# Editing a minibinder against an Acetobacteraceae DUF3168 protein

The target was a DUF3168 domain-containing protein from Acetobacteraceae.

Target sequence: MRRNLMVLTLLAALPAEAVANTAFCGALRQVVAAAESRFDSLPLARHAIPGSLEERRGVMQSASGQPHGVLYAVMFRHDARQQPNPVRERFAALQREIGQCLTEASTLGVTEGQGGALARWQTPYAVVGLRRADGGQELADSQIELSVASRW

Starting minibinder: MEYTLSYDKEKKIYKLKYEKDGKKIEKEFDAKKNSPNTVQAAAAKLVGDPNVRLIPFLDGEFFIFITEAQ

The two are predicted to dock like this:
């Protein structure tokens, strides 16, 4: 009883400083910092973000023709027809963790839309995006996608 | 092939711009009936590639990113 209570208390009482020291937060900050080089400064690794299911990097052009680096990661996937579907809870948790990790970022808000949500943050060199796709009849899976796009 | 997507927050529409057969084409999606997810599905059909993903950016802009499973 007493030992279980102590473990539960430690897990429930993580401060913002503890979130900043997680492997996820350290990796996210490294990726955000690497946006300045359009991710050329990141090591060659299959997964830069702990817990990602898929990752891709590339260079995309804006409407003005300027190049932007993109890092894209699938953070969660679940059969949308299988209950319970924790996609909304996982999105809220990850959104909170990103916001606590990127303390110097400006939030660009959260929009709820048909079949999903989008949260965004802005740093000096990057736009961080978190998308929730709920899935349904036409899509088999619900997903959470994390993206980091270079501003420059 | 060059695709861009933007969101006009005053008109509440998504605009998909692309070039086909030398013509610049613009397709609009009413945000009351569409989301980034439904626009992504429409863009995937137009490109002919199911790996199209929208990458959120500033001022309602999205990049169109094509992924492949590794």
């Amino acid at each position: 009883m007493r030992r279980n209570l102590m473990v539960l208390t430690l897990l429930a009482a993580l401060p913002a400083e503890a979130v900043a020291n997680t492997a996820f937060c350290g990796a996210l900050r490294q990726v955000v910092a690497a946006a300045e080089s359009r991710f050329d400064s990141l090591p060659l690794a299959r997964h830069a973000i702990p817990g990602s299911l898929e990752e891709r990097r590339g260079v995309m052009q804006s409407a003005s023709g300027q190049p932007h680096g993109v890092l894209y990661a699938v953070m969660f996937r679940h059969d949308a027809r299988q209950q319970p579907n924790p996609v909304r809870e996982r999105f809220a948790a990850l959104q909170r963790e990103i916001g606590q990790c990127l303390t110097e970022a400006s939030t660009l808000g959260v929009t709820e839309g048909q079949g999903g949500a989008l949260a965004r943050w802005q740093t000096p060199y990057a736009v961080v995006g978190l998308r929730r796709a709920d899935g349904g009849q036409e899509l088999a899976d619900s997903q959470i996608e994390l993206s980091v796009a270079s501003r420059w | 092939m060059e695709y861009t997507l933007s969101y006009d927050k005053e008109k509440k529409i998504y605009k998909l711009k692309y070039e086909k057969d030398g013509k610049k084409i613009e397709k609009e999606f009413d945000a009351k009936k569409n989301s980034p997810n439904t626009v992504q599905a429409a863009a995937a059909k137009l490109v002919g590639d199911p790996n199209v993903r929208l990458i959120p950016f500033l001022d309602g802009e999205f990049f169109i990113f094509i992924t492949e499973a590794q």

Every structure and outcome here was computed, and none was measured.

## The fourth strand and its neighbors

Trial 1 changed the binder's Ile55 to Leu and Glu68 to Asn, and the model made it less sticky toward the target. Ile55, on the fourth strand, had rested against the target's Val70, Tyr72 and Ser147, while Glu68, in a loop, only grazed Arg56. The variant could not be placed reliably. Leucine's different branching may have fitted poorly, but the two edits could not be separated.

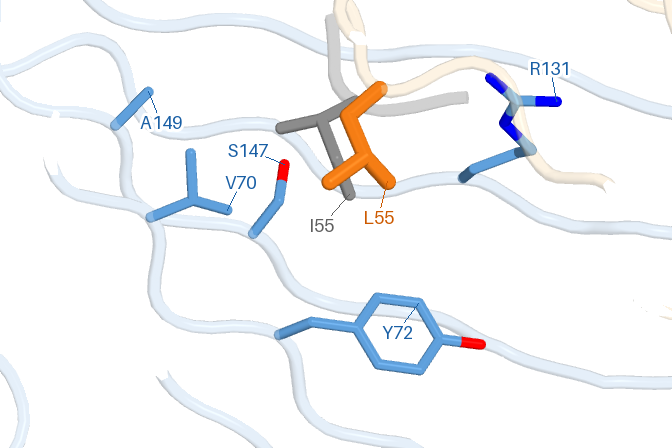
Ile55 to Leu near the target's Val70, Tyr72 and Ser147, with the old side chain gray, the new one orange and target residues blue. Dashes in these pictures mark polar contacts in a single prediction; the description keeps to bonds found in a majority of the models.

Trial 2, Phe57 to Leu with Leu58 to Ile, gave a variant predicted to bind less tightly than the running best, still our starting design. Phe57 had spread across the target's His68, Val127, Ala149 and Arg151, its backbone hydrogen-bonded to Arg120. Leu58 had met Gln122 and Val127. No dependable pose emerged, perhaps because leucine could not replace a broad ring.

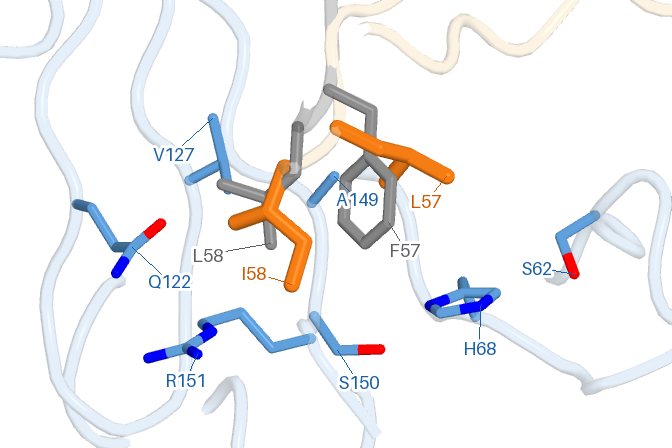
Phe57 to Leu and Leu58 to Ile near the target's His68, Gln122, Val127 and Arg151.

In trial 3, Leu58 to Phe with Phe63 to Tyr was predicted to come out about level with the running best. Phe58 added the target's Leu108 and Arg151 to its partners, and the binder's Ile55 reached Met60. But on the fifth strand, Tyr63 lost phenylalanine's hold on the target's Met60, Ser62, His68 and Ala149. Gains and losses may have cancelled, and neither edit was kept.

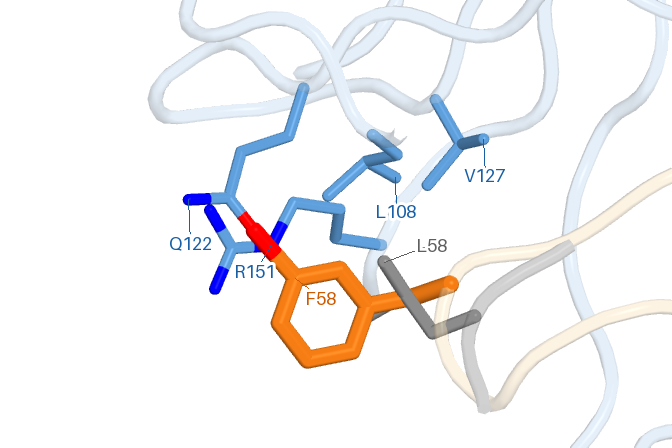
Leu58 to Phe with the target's Leu108, Gln122, Val127 and Arg151.

Trial 4 paired Ile55 to Tyr with Phe57 to Glu, and this form was expected to grip less tightly. Its placement was uncertain, so we can only infer why. Tyrosine may have crowded the target's Val70 and Tyr72, and glutamate put a charge where a ring had covered Val127 and Ala149.

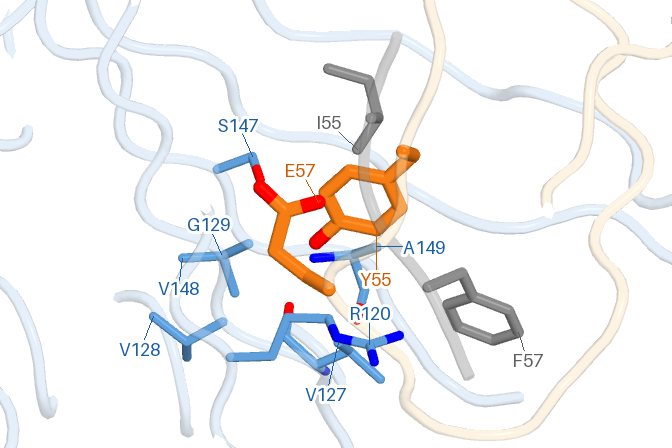
Phe57 to Glu and Ile55 to Tyr, laid onto the earlier pose, near the target's Arg120, Val127, Ser147 and Ala149.

## The outer strands and loops

In trial 5, predicted affinity after Thr4 to Ile and Glu68 to Trp was essentially unchanged. On the first strand, Ile4 leaned on the target's Ala63 just as threonine had, and Trp68 still only brushed Arg56. The extra hydrophobic surface found no new partner, so the running best stood.

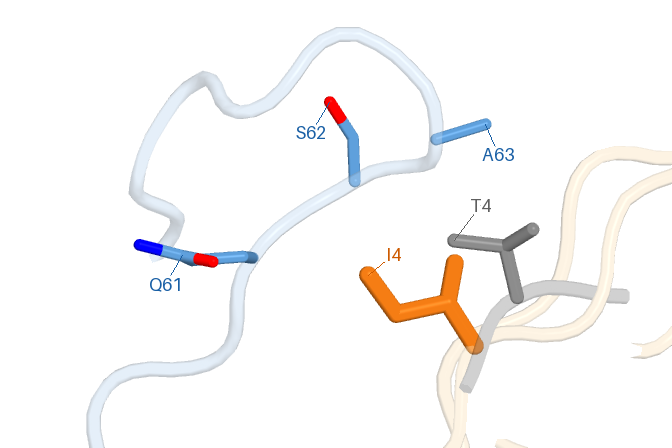
Thr4 to Ile beside the target's Gln61, Ser62 and Ala63.

## The helix and the strands beside it

Trial 6, Thr38 to Glu with Ile64 to Thr, strengthened predicted binding. Glu38, on the helix, came just within reach of the target's Gln137, and position 64, on the fifth strand, skimmed Met60 as before. Elsewhere, the binder's Asn51 and Ile55 picked up the target's Arg56 and Met60 respectively, while its Phe62 left Leu118 and its Phe65 left Arg56. These small exchanges did not clearly explain the gain. Both edits entered the running best.

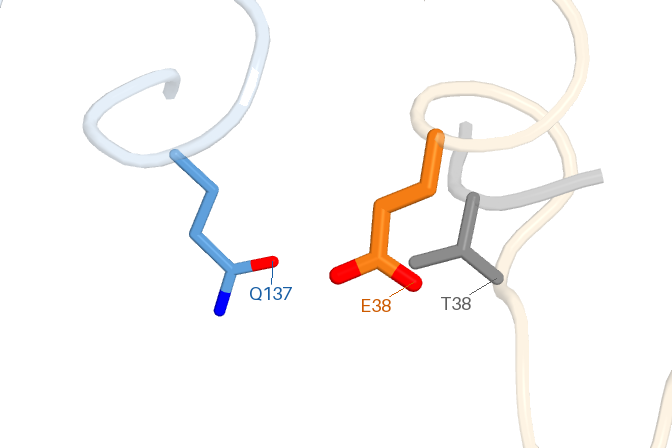
Thr38 to Glu near the target's Gln137.

Trial 7, Arg53 to Ala with Glu68 to Asp, made the modelled binder less sticky. Arg53, on the fourth strand, had lain against the target's Tyr72 and formed a salt bridge with Glu145. Alanine kept the first contact but had no charge for the second, a plausible reason for the setback. Asp68 hardly reached the target's Arg56. The pose also shifted, rearranging the helix contacts and undoing the new ones at binder positions 51 and 55.

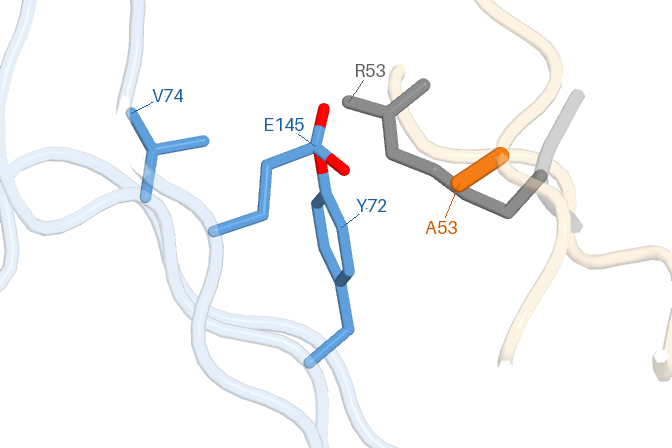
Arg53 to Ala near the target's Tyr72, Val74 and Glu145.

With Gln40 to Asn and Glu68 to Val, trial 8 was expected to bind far less tightly than the running best. No reliable pose was found. Gln40, on the helix, had hydrogen-bonded to the target's Arg131, and asparagine, one carbon shorter, may have fallen short. Glu68 had held no lasting contact, so suspicion fell more on position 40, without proof.

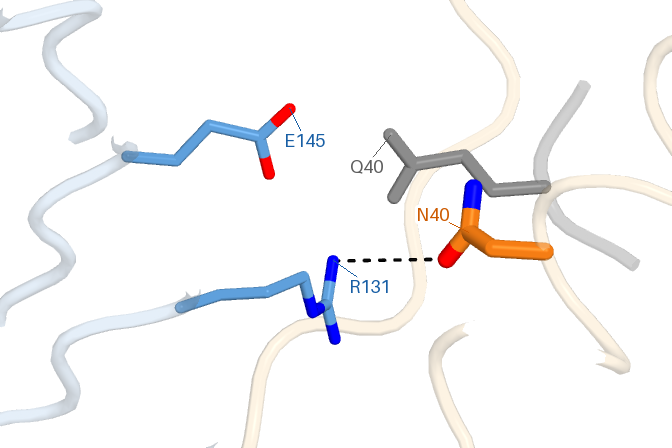
Gln40 to Asn near the target's Arg131 and Glu145.

Trial 9 combined Gln40 to Lys with Arg53 to Ser, and the prediction put it far behind the running best. Again the binder had no trustworthy placement. Lysine would have brought a positive charge toward the target's Arg131, and serine could not have kept the salt bridge to Glu145. Either could have hurt.

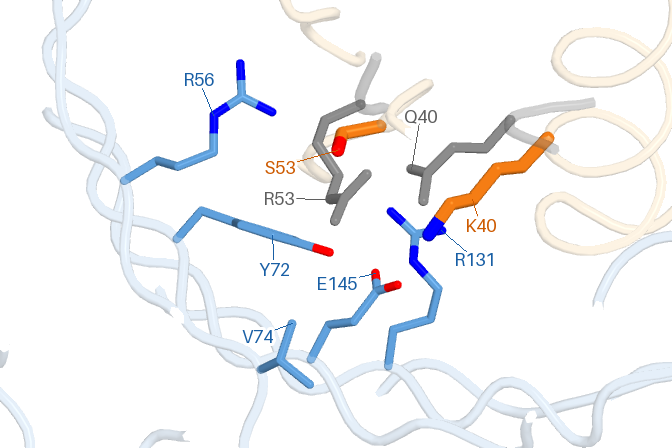
Arg53 to Ser and Gln40 to Lys near the target's Tyr72, Arg131 and Glu145.

In trial 10, the form with Ala41 to Ile and Phe57 to Met was predicted to grip less tightly. Ile41, at a helix position previously out of contact, only just reached the target's Glu138. Met57 retained the backbone hydrogen bond to Arg120 and the contact with Val127, but gave up His68, Ala149 and Arg151. A flexible chain apparently covered this patch less well than a flat ring.

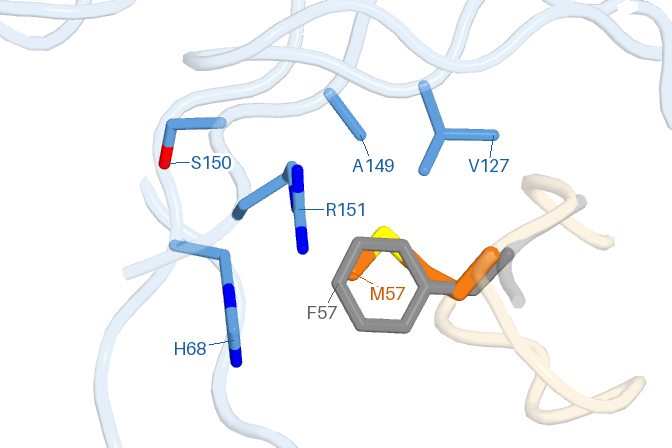
Phe57 to Met with the target's His68, Val127, Ala149 and Arg151.

In trial 11, computed affinity after Lys45 to Arg and Ile55 to Tyr was far lower, with no convincing pose. Lys45, on the helix, had been only marginally near the target's Glu138, and arginine preserved its charge. Ile55 had nestled against Met60, Val70 and Tyr72. Tyrosine there had now fared badly with two different companion edits, suggesting that the site lacked room for a ring.

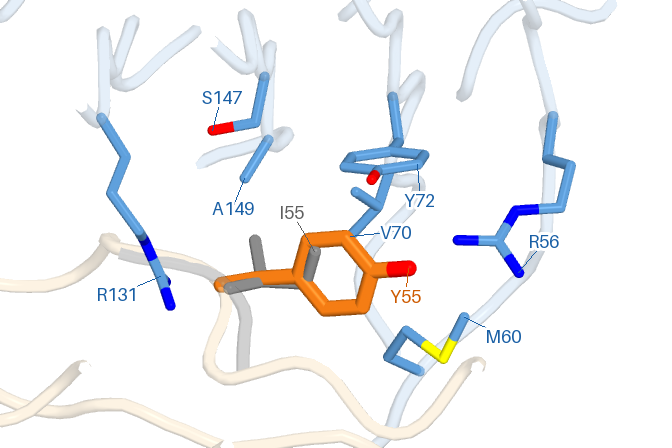
Ile55 to Tyr near the target's Met60, Val70, Tyr72 and Ser147.

Trial 12, Asn37 to Asp with Phe57 to Glu, greatly weakened predicted binding and left the pose unresolved. Asn37, on the helix, had hydrogen-bonded to the target's Arg131 and the backbone of Arg132, and touched Ala133. Aspartate might seem to suit an arginine, but it lacks the amide's hydrogen-bond donor. Glutamate again removed the ring at 57, so the blame could not be divided.

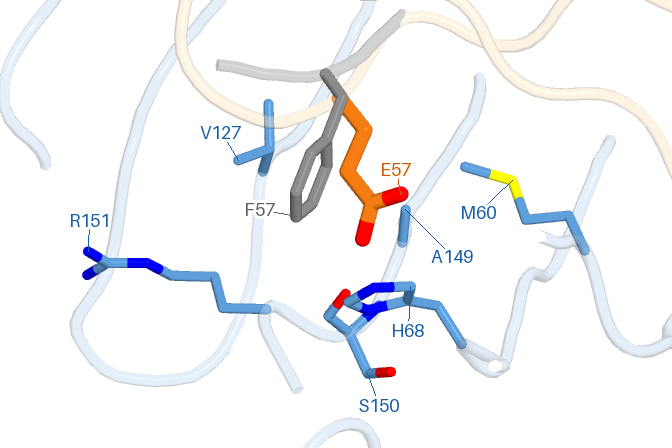
Phe57 to Glu near the target's His68, Val127, Ala149 and Arg151.

## The fourth and fifth strands

Trial 13, Leu58 to Glu with Phe63 to Leu, made the binder stickier in the model. Glu58 traded contacts with the target's Gln122 and Val127 for a salt bridge to Arg151. Leu63 kept Gln61 and Ser62, phenylalanine's partners by this stage, and added His68. The binder's Arg53 also reached the target's Met60. The charge pairing plausibly helped, though neither edit was tried alone. Both were carried forward.

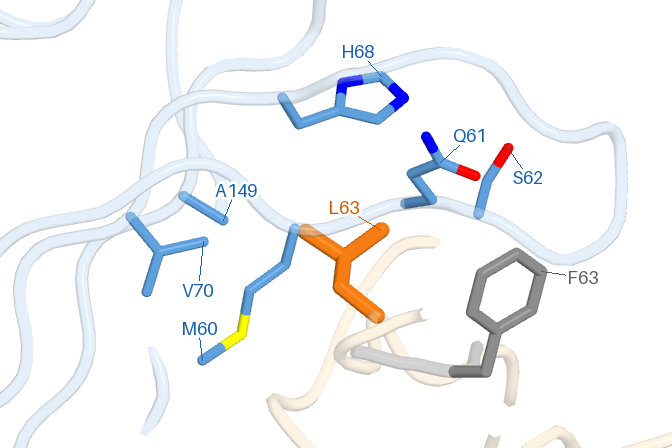
Phe63 to Leu, with the old binder laid onto the new pose, near the target's Gln61, Ser62 and His68.

## The helix and the ends of the binder's sheet

Trial 14, Asn37 to Val with Pro56 to Thr, was expected to bind far less tightly than the running best, and it could not be docked with any certainty. Valine's side chain could not have made asparagine's hydrogen bonds to the target's Arg131 and Arg132. Pro56, on the fourth strand, had sat against Leu118 and Arg120, and losing its rigid ring may have loosened that fit.

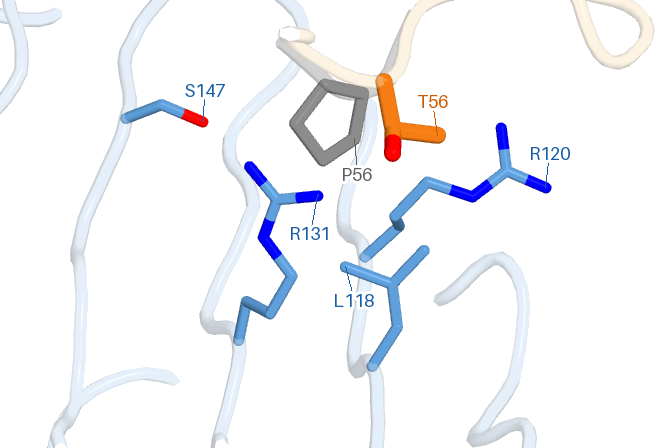
Pro56 to Thr near the target's Leu118 and Arg120.

In trial 15, Ala44 to Leu with Val47 to Ile came out far ahead of the running best in the prediction. Neither helix position had held a steady contact. Leu44 now pressed against the target's Glu138, while Ile47 stayed clear. The pose shifted too: the binder's Asn37 left the target's Arg131, Arg132 and Ala133 to hydrogen-bond with Thr111, which the binder's Ser35 also touched. The larger side chains may have reseated the helix. Both were retained.

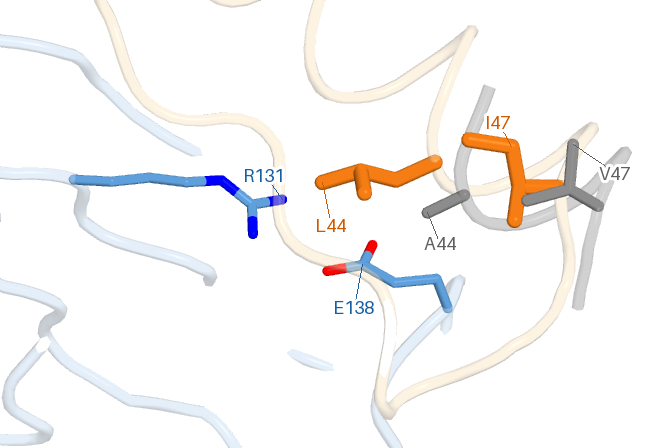
Ala44 to Leu and Val47 to Ile, with the old binder laid onto the new pose, near the target's Arg131 and Glu138.

In trial 16, the form with Glu2 to Lys and Ile55 to Val was predicted to grip more tightly. Lys2, in the N-terminal loop, hydrogen-bonded to the target's Gln61, where glutamate had made no lasting contact. Val55 kept isoleucine's partners, Val70 and Ser147. The binder's Thr4 and Glu61 engaged the target's Ala63, and Glu61 also met Ser62, while binder positions 56, 57 and 63 lost the target's Leu118, Ala149 and His68 respectively. The new polar contacts may have outweighed those losses, and both edits were kept.

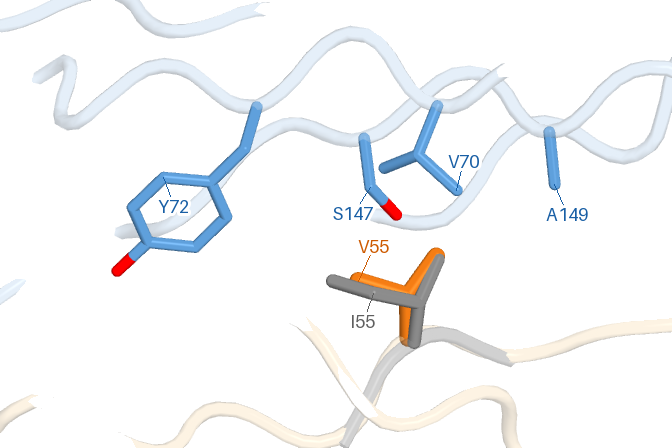
Ile55 to Val with the target's Val70, Tyr72, Ser147 and Ala149.

## What this target wanted

The design from trial 16 was the overall best, predicted to bind far better than the start, with a confidently modelled interface.

Final sequence: MKYTLSYDKEKKIYKLKYEKDGKKIEKEFDAKKNSPNEVQAAALKLIGDPNVRLVPFEDGEFLTFITEAQ

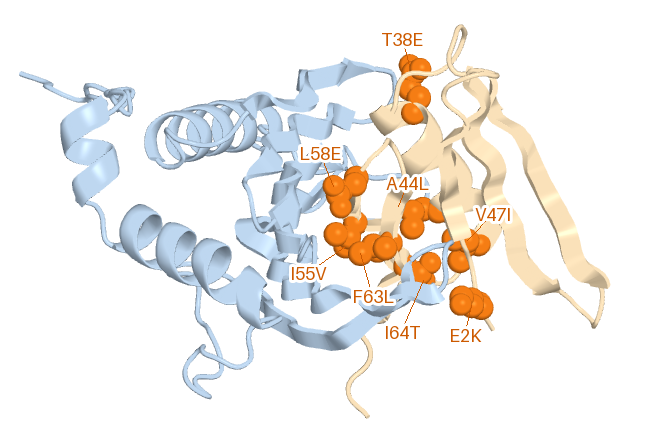
The final complex, target pale blue and binder pale orange, with side chains that differ from the start as orange spheres.

Because edits came in pairs, these preferences were inferences. Along the binder's fourth strand, the predictions favored a compact, beta-branched side chain at 55, against the target's Val70 and Ser147. They favored proline at 56, against Arg120, and phenylalanine at 57, against His68. Complementary charges flanked that core, with the binder's Arg53 paired to the target's Glu138 and Glu145, and its Glu58 to Arg151.

On the helix, they favored Asn37 for hydrogen bonds to the target's Thr111 and Gly116 backbone, Gln40 beside Arg131, and leucine at 44 against Glu138, together with Ile47. The binder's Lys2, Thr4, Glu61 and Leu63 suited the target's stretch from Gln61 to Ala63. Phe65, never edited, covered a broad patch including the target's Met60, Val70 and Tyr72.

The predictions argued against leucine or tyrosine at 55, losing the ring at 56 or 57, removing the charge at 53, and replacing Asn37 or Gln40. Extra hydrophobic bulk at 4 and 68 brought no apparent benefit.